The target is a GNAT family acetyltransferase from Eubacteriales.

Target sequence: MTERQKNLIEKNLKAFVHNFGSIRIEKEDYGRGFYVFWPAESDSYIQYCYSIEYLDGWLYGCVQGKLRMKFTEKRECELYG

Starting antibody Fv, numbered sequentially along each chain: VH: QVQLQQSDAELVKPGASVKISCKASGYTYTKYNIHWVKQKPEQGLEWIGYIKMNDGETKYNEKFKGKATLTADKSSSTAYMQLNSLTSEDSAVYFCKMTPGGYWGQGTTLTVSS VL: DIVMTQSQKFMSTSLGNRVSVTCKASQNVDDDLAWFQQKPGQSPKTLIYSASNRRSGVPDRFTGSGSGTDFTLTINNVQSEDLAEYFCQQSYDYNATFGGGTKLEIK

In silico complex, binder last:
């Protein structure tokens, strides 16, 4: 992951970690995508993101979904398991 | 626990072909790649190529084009590498490796002997 | 092709010491670098991904550092089980080349 890519997701990544705990992101070998492992020590990824912009939006969406669930007592964040 | 189980060691004669398998288990997702790596005694590791398990797309190291053919059976989560026209230079341990996650198979020893 | 160079073929150390294994890329590879440990008679094991991130189950005495072209695997408090060969590999290009390896001996 380039410095530009790290900077792009920094805000939403920090918010995700605050709300859900540690996460591990692996860059797709020979591609532009990213694999998301949660918790960070998981042996299996829960989400494939085809671009850094998609990953940034996915992180944002998880946090926004959780904030909505907190107010409505719903447990479903759009985390794909 | 992700595991890559490779087929057993092979002892073959020059000029033959061999097909090495790599079965993935402990996975619940369909998007991953299987890489193949050659290791000769006292030599480094050589990347042979990869196959995308979800669509069968392959990429090869130019050195191994014509020598190696990578295929996959998605329904059994098994990748295959065929090596053709074997010579003593093909005697090595061959590993499969999964990405993401960086998991390695146990290796398959190929001995090409006259 | 991107050439990965491990300038030290052999390193020798004592238990409890600190050692550093270096890896140099012929061009920028960002942080797309992994470190592997291979013990005699075994398959490689991934220690570090993305230059500095430890895989689950890898002791914290293993640390990776660097980016671009210069990378270091540091082993603190070397243990007897650290007797192995250590390889770097870049994943910046599809033709994922390996370093030549560094054999660590413990005296």
């Amino acid at each position: 992951m380039t410095e530009r890519q790290k900077n792009l997701i920094e805000k939403n990544l920090k918010a995700f970690v605050h709300n859900f705990g540690s996460i591990r992101i692996e860059k797709e070998d020979y591609g532009r995508g990213f694999y998301v492992f949660w918790p960070a020590e998981s042996d299996s990824y829960i989400q494939y993101c085809y671009s850094i912009e998609y990953l940034d939006g996915w992180l944002y969406g998880c946090v926004q979904g959780k904030l909505r669930m907190k107010f409505t007592e719903k447990r479903e964040c759009e985390l794909y398991g | 626990q992700v595991q890559l189980q490779q087929s057993d060691a092979e002892l073959v004669k020059p000029g033959a072909s061999v097909k090495i398998s790599c079965k993935a288990s402990g996975y619940t997702y369909t998007k991953y790649n299987i890489h193949w790596v050659k290791q000769k005694p006292e030599q480094g590791l050589e990347w042979i190529g990869y196959i995308k398990m979800n669509d069968g797309e392959t990429k090869y190291n130019e050195k191994f084009k014509g020598k190696a053919t990578l295929t996959a059976d998605k329904s059994s989560s098994t990748a295959y590498m065929q090596l053709n026209s074997l010579t003593s230079e093909d005697s090595a341990v061959y590993f499969c490796k999964m990405t993401p996650g960086g998991y390695w198979g146990q290796g398959t020893t190929l001995t090409v002997s006259s | 092709d991107i050439v990965m160079t491990q300038s030290q073929k052999f390193m020798s150390t004592s238990l409890g010491n600190r050692v550093s294994v270096t890896c140099k890329a012929s061009q920028n590879v960002d942080d797309d670098l992994a470190w592997f440990q291979q013990k005699p008679g075994q398959s490689p094991k991934t220690l570090i991904y993305s230059a500095s991130n430890r895989r689950s189950g890898v002791p914290d005495r293993f640390t990776g550092s660097g980016s671009g072209t210069d990378f270091t695997l540091t082993i603190n408090n070397v243990q007897s089980e650290d007797l192995a060969e250590y390889f770097c590999q870049q994943s910046y290009d599809y033709n994922a080349t390996f370093g030549g390896g560094t054999k660590l001996e413990i005296k």

All structures and outcomes described here are computed predictions, not laboratory measurements.

## Variant 1: heavy-chain Tyr103

Changing heavy-chain tyrosine 103 to phenylalanine is predicted to improve binding. This CDR-H3 residue gives up hydrogen bonds to the side chain and backbone of target Asp43 and rests against it instead. The hydroxyl may have cost more to desolvate than those bonds repaid. The variant becomes the working design.

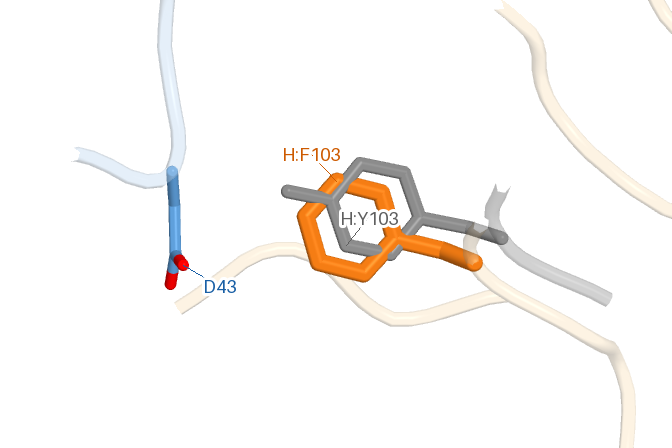
Heavy-chain tyrosine 103 to phenylalanine beside target Asp43, with the old side chain gray, the new one orange and the target blue. The close-ups each come from a single predicted structure, whose polar contacts are dashed; the text goes by what most predictions agree on, which may be fewer bonds.

## Variant 2: light-chain Ser50

Light-chain serine 50 to glutamine, in CDR-L2, is disfavored by the calculation. Serine grazes target Ile25, while glutamine also reaches Met1, Glu26 and Lys27 without engaging any firmly, perhaps losing flexibility for little return. Serine stays.

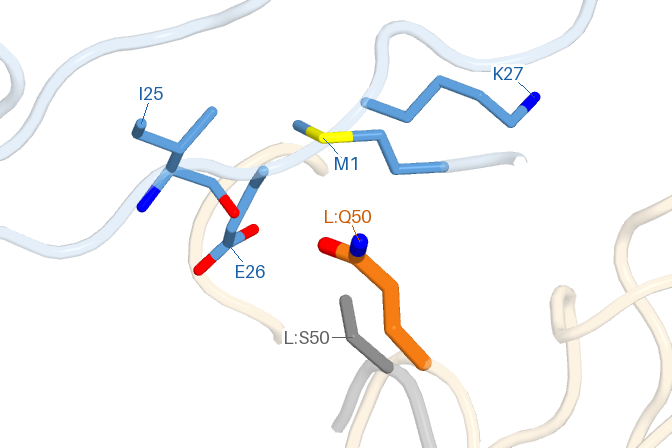
Light-chain serine 50 to glutamine, with target Met1, Ile25, Glu26 and Lys27.

## Variant 3: light-chain Asp31

Light-chain aspartate 31 to proline is predicted to be strongly deleterious and is discarded. The aspartate forms a salt bridge with target Lys6 and lies against Met1, hydrogen-bonding to its backbone. Proline's side chain can form neither bond and may distort CDR-L1, although the variant cannot be placed reliably enough to tell.

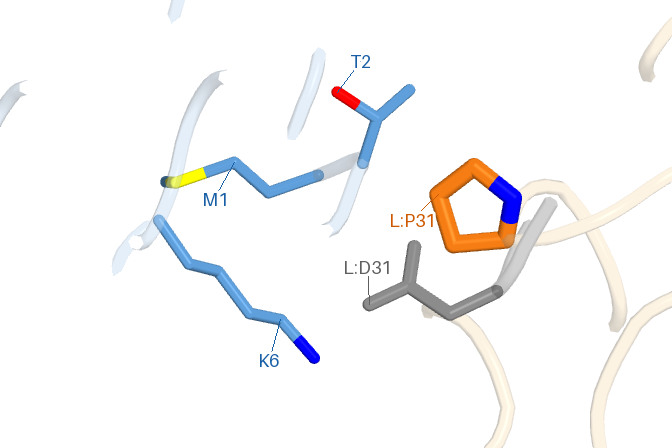
Light-chain aspartate 31 to proline, with target Met1, Thr2 and Lys6.

## Variant 4: light-chain Asp31 and Ser56

With light-chain aspartate 31 to glutamate and serine 56 to tyrosine, predicted binding is reduced. Glu31 keeps the charge but only brushes target Met1 and Lys6, and neighboring light-chain Asp32 loses its hydrogen bond to Met1 and its packing against Lys27. Tyr56 contacts target Glu41, as serine did. The longer acid seems the likelier cause, but the edits are not tested separately. Neither is kept.

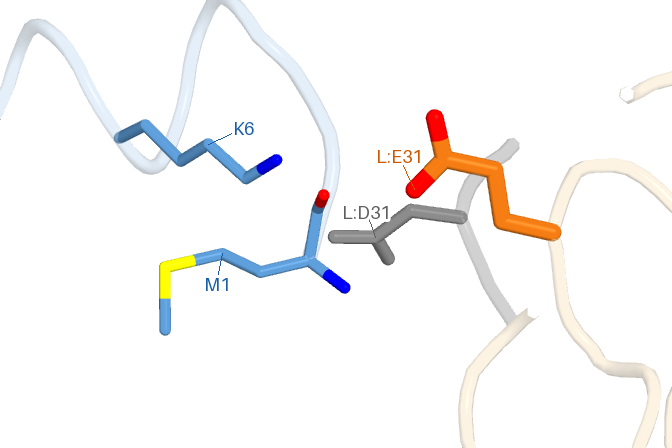
Light-chain aspartate 31 to glutamate, with target Met1 and Lys6.

## Variant 5: heavy-chain His35

Heavy-chain histidine 35 to tyrosine is expected to hurt. Tyrosine preserves the hydrogen bond to target Asp29 and adds packing against Asp29 and Tyr30. However, Asp29 loses its bonds to heavy-chain Asn33 and Thr99 while gaining one to light-chain Ser91, suggesting that the larger ring disturbs a polar network. Histidine is retained.

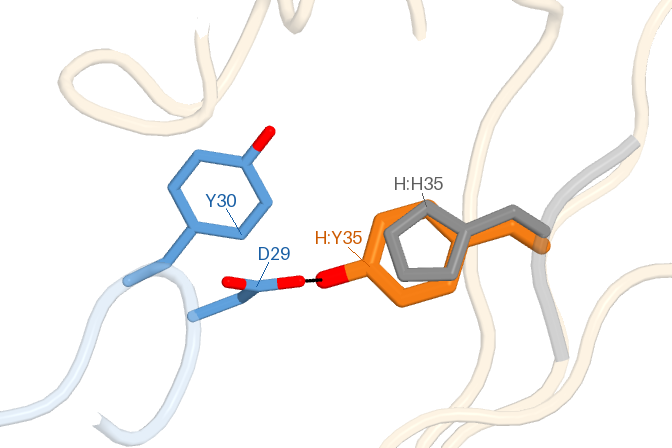
Heavy-chain histidine 35 to tyrosine, with target Asp29 and Tyr30.

## Variant 6: heavy-chain Tyr50 and light-chain Asp32

Combining heavy-chain tyrosine 50 to aspartate with light-chain aspartate 32 to threonine is predicted to impair binding. Asp50 meets target Tyr30 but brings a negative charge near target Asp29, which loses its bond to heavy-chain Asn33. Thr32 gives up the hydrogen bond to the target's Met1 backbone and only skims Lys27. Either edit could be responsible, and both are dropped.

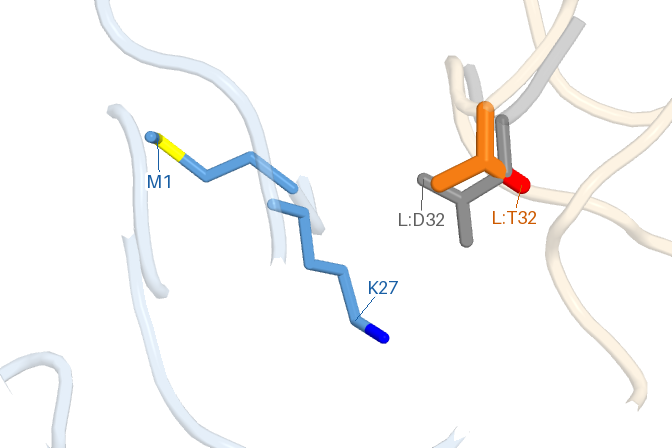
Light-chain aspartate 32 to threonine, with target Met1 and Lys27.

## Variant 7: heavy-chain Tyr29

The calculation favors heavy-chain tyrosine 29 to lysine, which joins the working design. In CDR-H1, tyrosine lies against target Ser44 and Tyr45. Lysine keeps the Tyr45 contact and adds a hydrogen bond to its backbone, so the benefit plausibly comes from a flexible side chain that both packs and donates a bond.

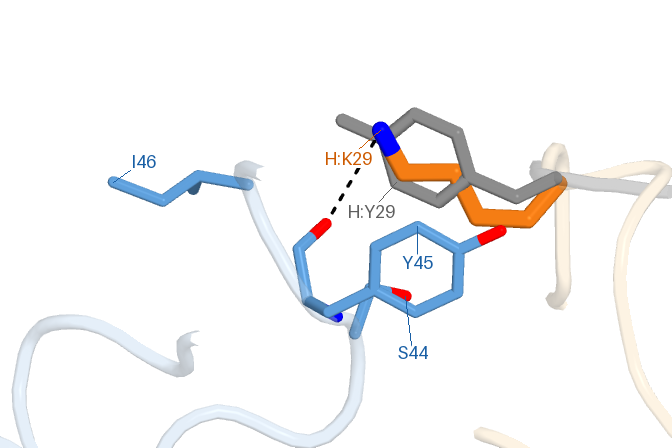
Heavy-chain tyrosine 29 to lysine, with target Ser44, Tyr45 and Ile46.

## Variant 8: heavy-chain Lys31

Heavy-chain lysine 31 to asparagine is predicted to be deleterious. Asparagine keeps the backbone bond to target Tyr45 and adds a hydrogen bond to Tyr35, but loses the salt bridge with Glu28 and the packing against Tyr48. New light-chain contacts with target Thr2 and Lys6 apparently do not compensate for the missing charge and reach. Lysine remains.

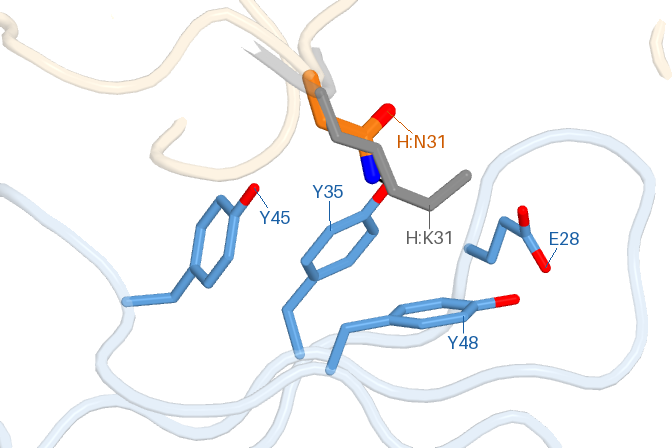
Heavy-chain lysine 31 to asparagine, with target Glu28, Tyr35, Tyr45 and Tyr48.

## Variant 9: light-chain Arg55 and Tyr92

Light-chain arginine 55 to tyrosine, together with tyrosine 92 to aspartate, leaves predicted binding essentially unchanged. Tyr55 exchanges a like-charge contact with target Arg24 for packing and a hydrogen bond with Glu26. Position 92 has no stable target contact before or after. The contacts do not explain why these apparent gains bring no benefit, and neither edit is adopted.

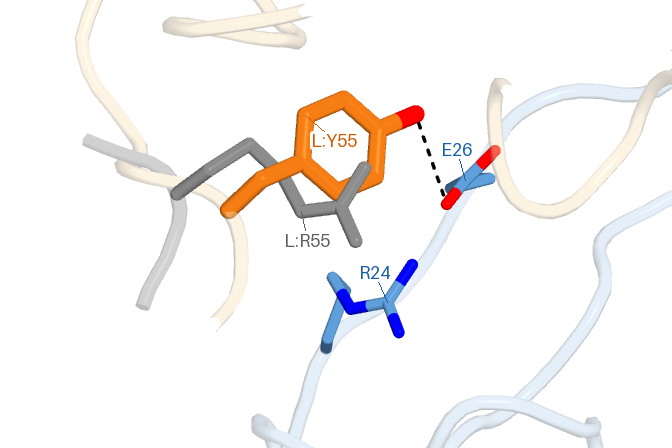
Light-chain arginine 55 to tyrosine, with target Arg24 and Glu26.

## Variant 10: light-chain Tyr94

Light-chain tyrosine 94 to histidine, in CDR-L3, is predicted to be neutral. Both rings sit against target Tyr30 and seem to serve equally well, while an added contact between heavy-chain Tyr50 and target Asp29 makes no evident difference. The working design stands.

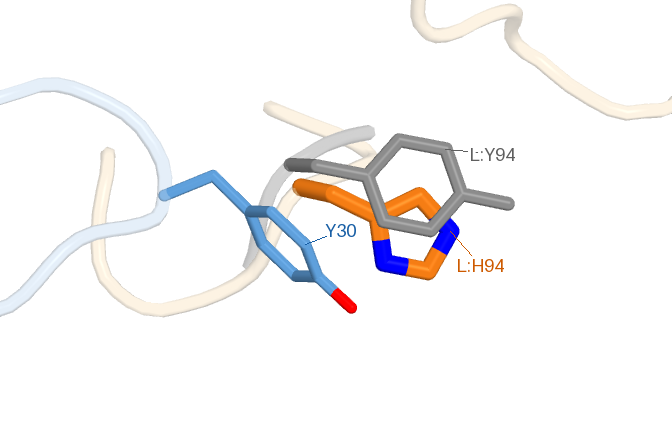
Light-chain tyrosine 94 to histidine, with target Tyr30.

## Variant 11: light-chain Arg55

Changing light-chain arginine 55 to aspartate reduces predicted binding. Reversing the charge could in principle attract target Arg24, but the short aspartate finds no lasting partner, and the antibody adopts a different pose. Arginine's packing against Arg24 may matter despite the repulsion, although the shift clouds interpretation. The edit is set aside.

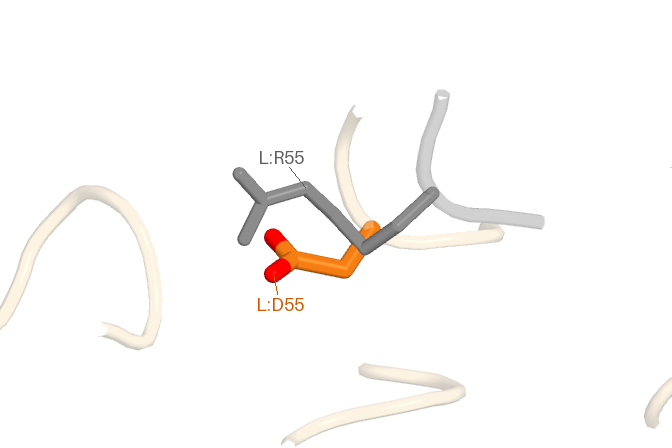
Light-chain arginine 55 to aspartate, with the old binder superimposed on the new pose and no target residue near enough to draw.

## Variant 12: light-chain Tyr92 and Tyr94

Light-chain tyrosine 92 to aspartate, now paired with tyrosine 94 to proline, is predicted to be beneficial. Asp92 forms a salt bridge with target Lys27, and Pro94 replaces ring packing against target Tyr30 with a backbone hydrogen bond. Light-chain Asp30 and Asp31 also gain packing against target Thr2 and Lys6, respectively. Because Asp92 makes no such bridge in variant 9, proline may shape CDR-L3 to position it, but neither edit can be credited alone. Both enter the working design.

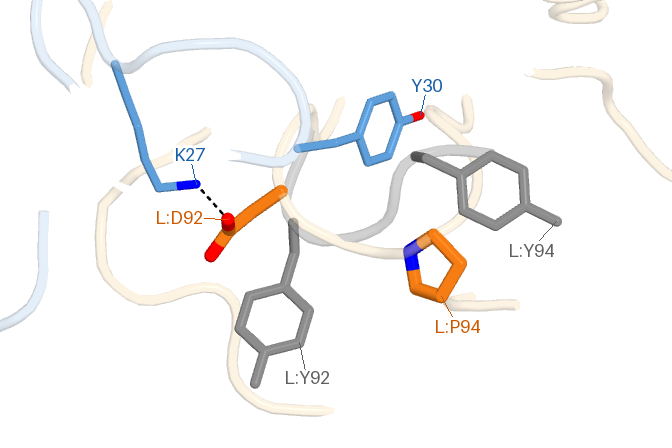
Light-chain tyrosine 92 to aspartate and tyrosine 94 to proline, with target Lys27 and Tyr30.

## Variant 13: heavy-chain Gly101 and light-chain Asp32

Heavy-chain glycine 101 to alanine with light-chain aspartate 32 to threonine is disfavored by the calculation. Ala101 maintains the backbone bond to target Glu26 and adds contact with Phe37. Thr32 again loses the bond to target Met1, and light-chain Asp92 loses its salt bridge. The parallel with variant 6 casts suspicion on threonine without isolating it. Neither edit is carried forward.

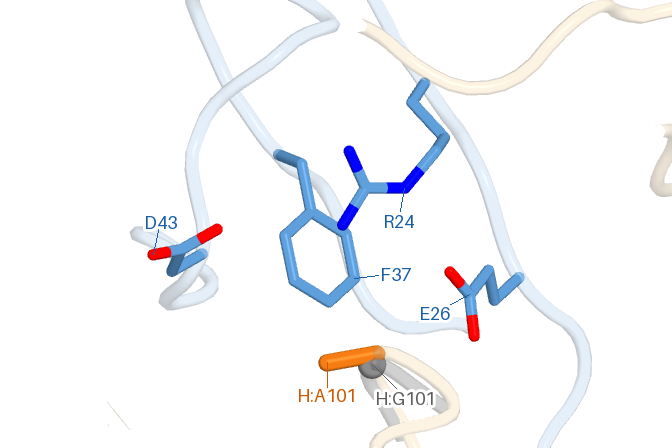
Heavy-chain glycine 101 to alanine, with target Arg24, Glu26, Phe37 and Asp43.

## Variant 14: heavy-chain Tyr50

Heavy-chain tyrosine 50 to glutamate is expected to hurt considerably. This CDR-H2 residue still contacts target Tyr30 and even gains a hydrogen bond to it, but its carboxylate sits near target Asp29. Repulsion is a likely cause, along with loss of the bridge between light-chain Asp92 and target Lys27. Tyrosine stays.

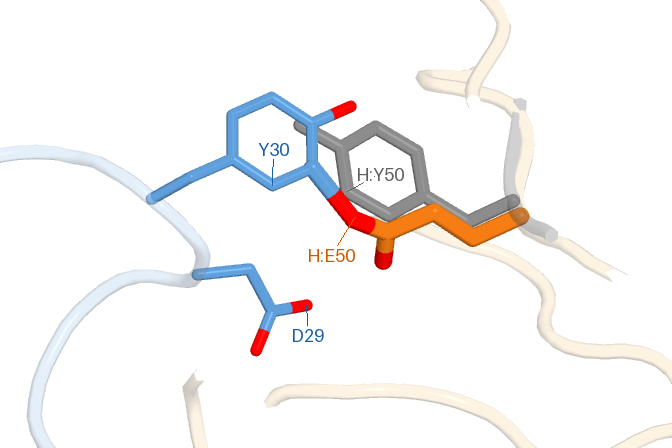
Heavy-chain tyrosine 50 to glutamate, with target Asp29 and Tyr30.

## Variant 15: heavy-chain Pro100

Heavy-chain proline 100 to isoleucine is predicted to impair binding severely and is rejected. Proline nestles among target Glu26, Tyr35, Phe37 and Tyr45, whereas isoleucine holds only the tyrosines. Other contacts rearrange, with gains at target Asp29 and Tyr30 and losses at Tyr35 and Lys6. The compact ring probably both fits this aromatic surface and steadies CDR-H3.

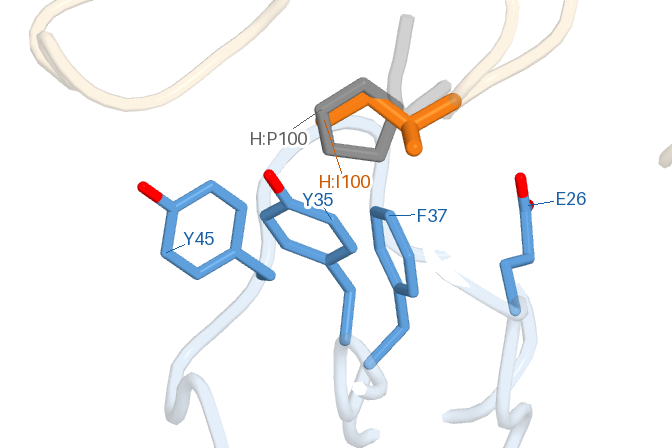
Heavy-chain proline 100 to isoleucine, with target Glu26, Tyr35, Phe37 and Tyr45.

## Variant 16: heavy-chain Lys31

With heavy-chain lysine 31 to histidine, predicted binding is greatly reduced. Histidine preserves contacts with target Tyr35, Tyr45 and Tyr48 and adds a hydrogen bond to Tyr35, yet, like asparagine, it loses the Glu28 salt bridge. This points to the importance of the positive charge. Heavy-chain Asn33 also loses its bond to target Asp29, which may deepen the penalty. Lysine is kept.

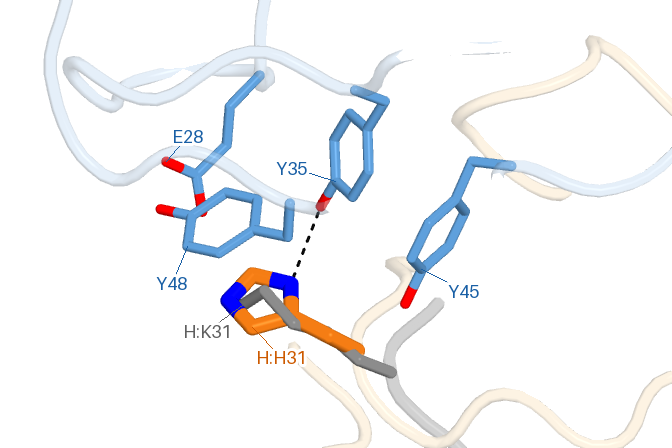
Heavy-chain lysine 31 to histidine, with target Glu28, Tyr35, Tyr45 and Tyr48.

## The resulting design

The best design is variant 12, which the calculation strongly favors over the start. It carries heavy-chain tyrosine 29 to lysine and tyrosine 103 to phenylalanine, and light-chain tyrosine 92 to aspartate and tyrosine 94 to proline.

Final sequence: VH: QVQLQQSDAELVKPGASVKISCKASGYTKTKYNIHWVKQKPEQGLEWIGYIKMNDGETKYNEKFKGKATLTADKSSSTAYMQLNSLTSEDSAVYFCKMTPGGFWGQGTTLTVSS VL: DIVMTQSQKFMSTSLGNRVSVTCKASQNVDDDLAWFQQKPGQSPKTLIYSASNRRSGVPDRFTGSGSGTDFTLTINNVQSEDLAEYFCQQSDDPNATFGGGTKLEIK

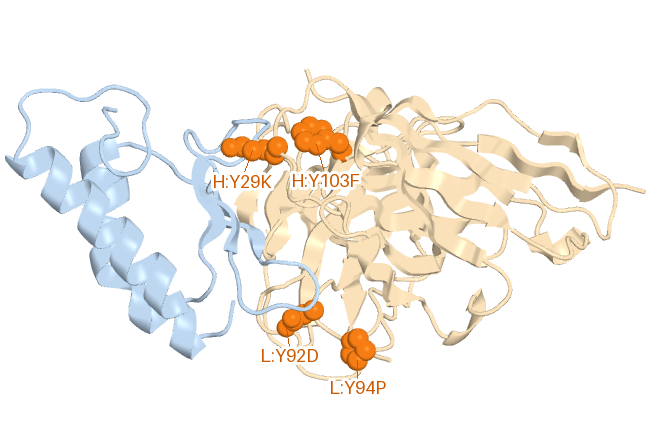
The final complex, with the target pale blue, the binder pale orange and the side chains that differ from the start as orange spheres.

In the light chain, the predictions favor short acidic side chains: Asp31 and Asp32 at the target's Met1 backbone, with Asp31 also pairing with Lys6, and Asp92 facing target Lys27 in the company of Pro94. In the heavy chain, they favor Lys31 opposite target Glu28, Lys29 at the Tyr45 backbone, compact Pro100 against the target's aromatic patch, and phenylalanine at 103 beside Asp43. Target Asp29 is held by polar heavy-chain Asn33, His35 and Thr99, while uncharged heavy-chain Tyr50 lies against target Tyr30.

The predictions argue against an acid at heavy-chain 50, a larger ring at heavy-chain 35, loss of charge at heavy-chain 31, and replacement of heavy-chain Pro100 or light-chain Asp31. On this target, added contacts are generally not expected to help when they cost an existing salt bridge or disturb the hydrogen bonds around Asp29.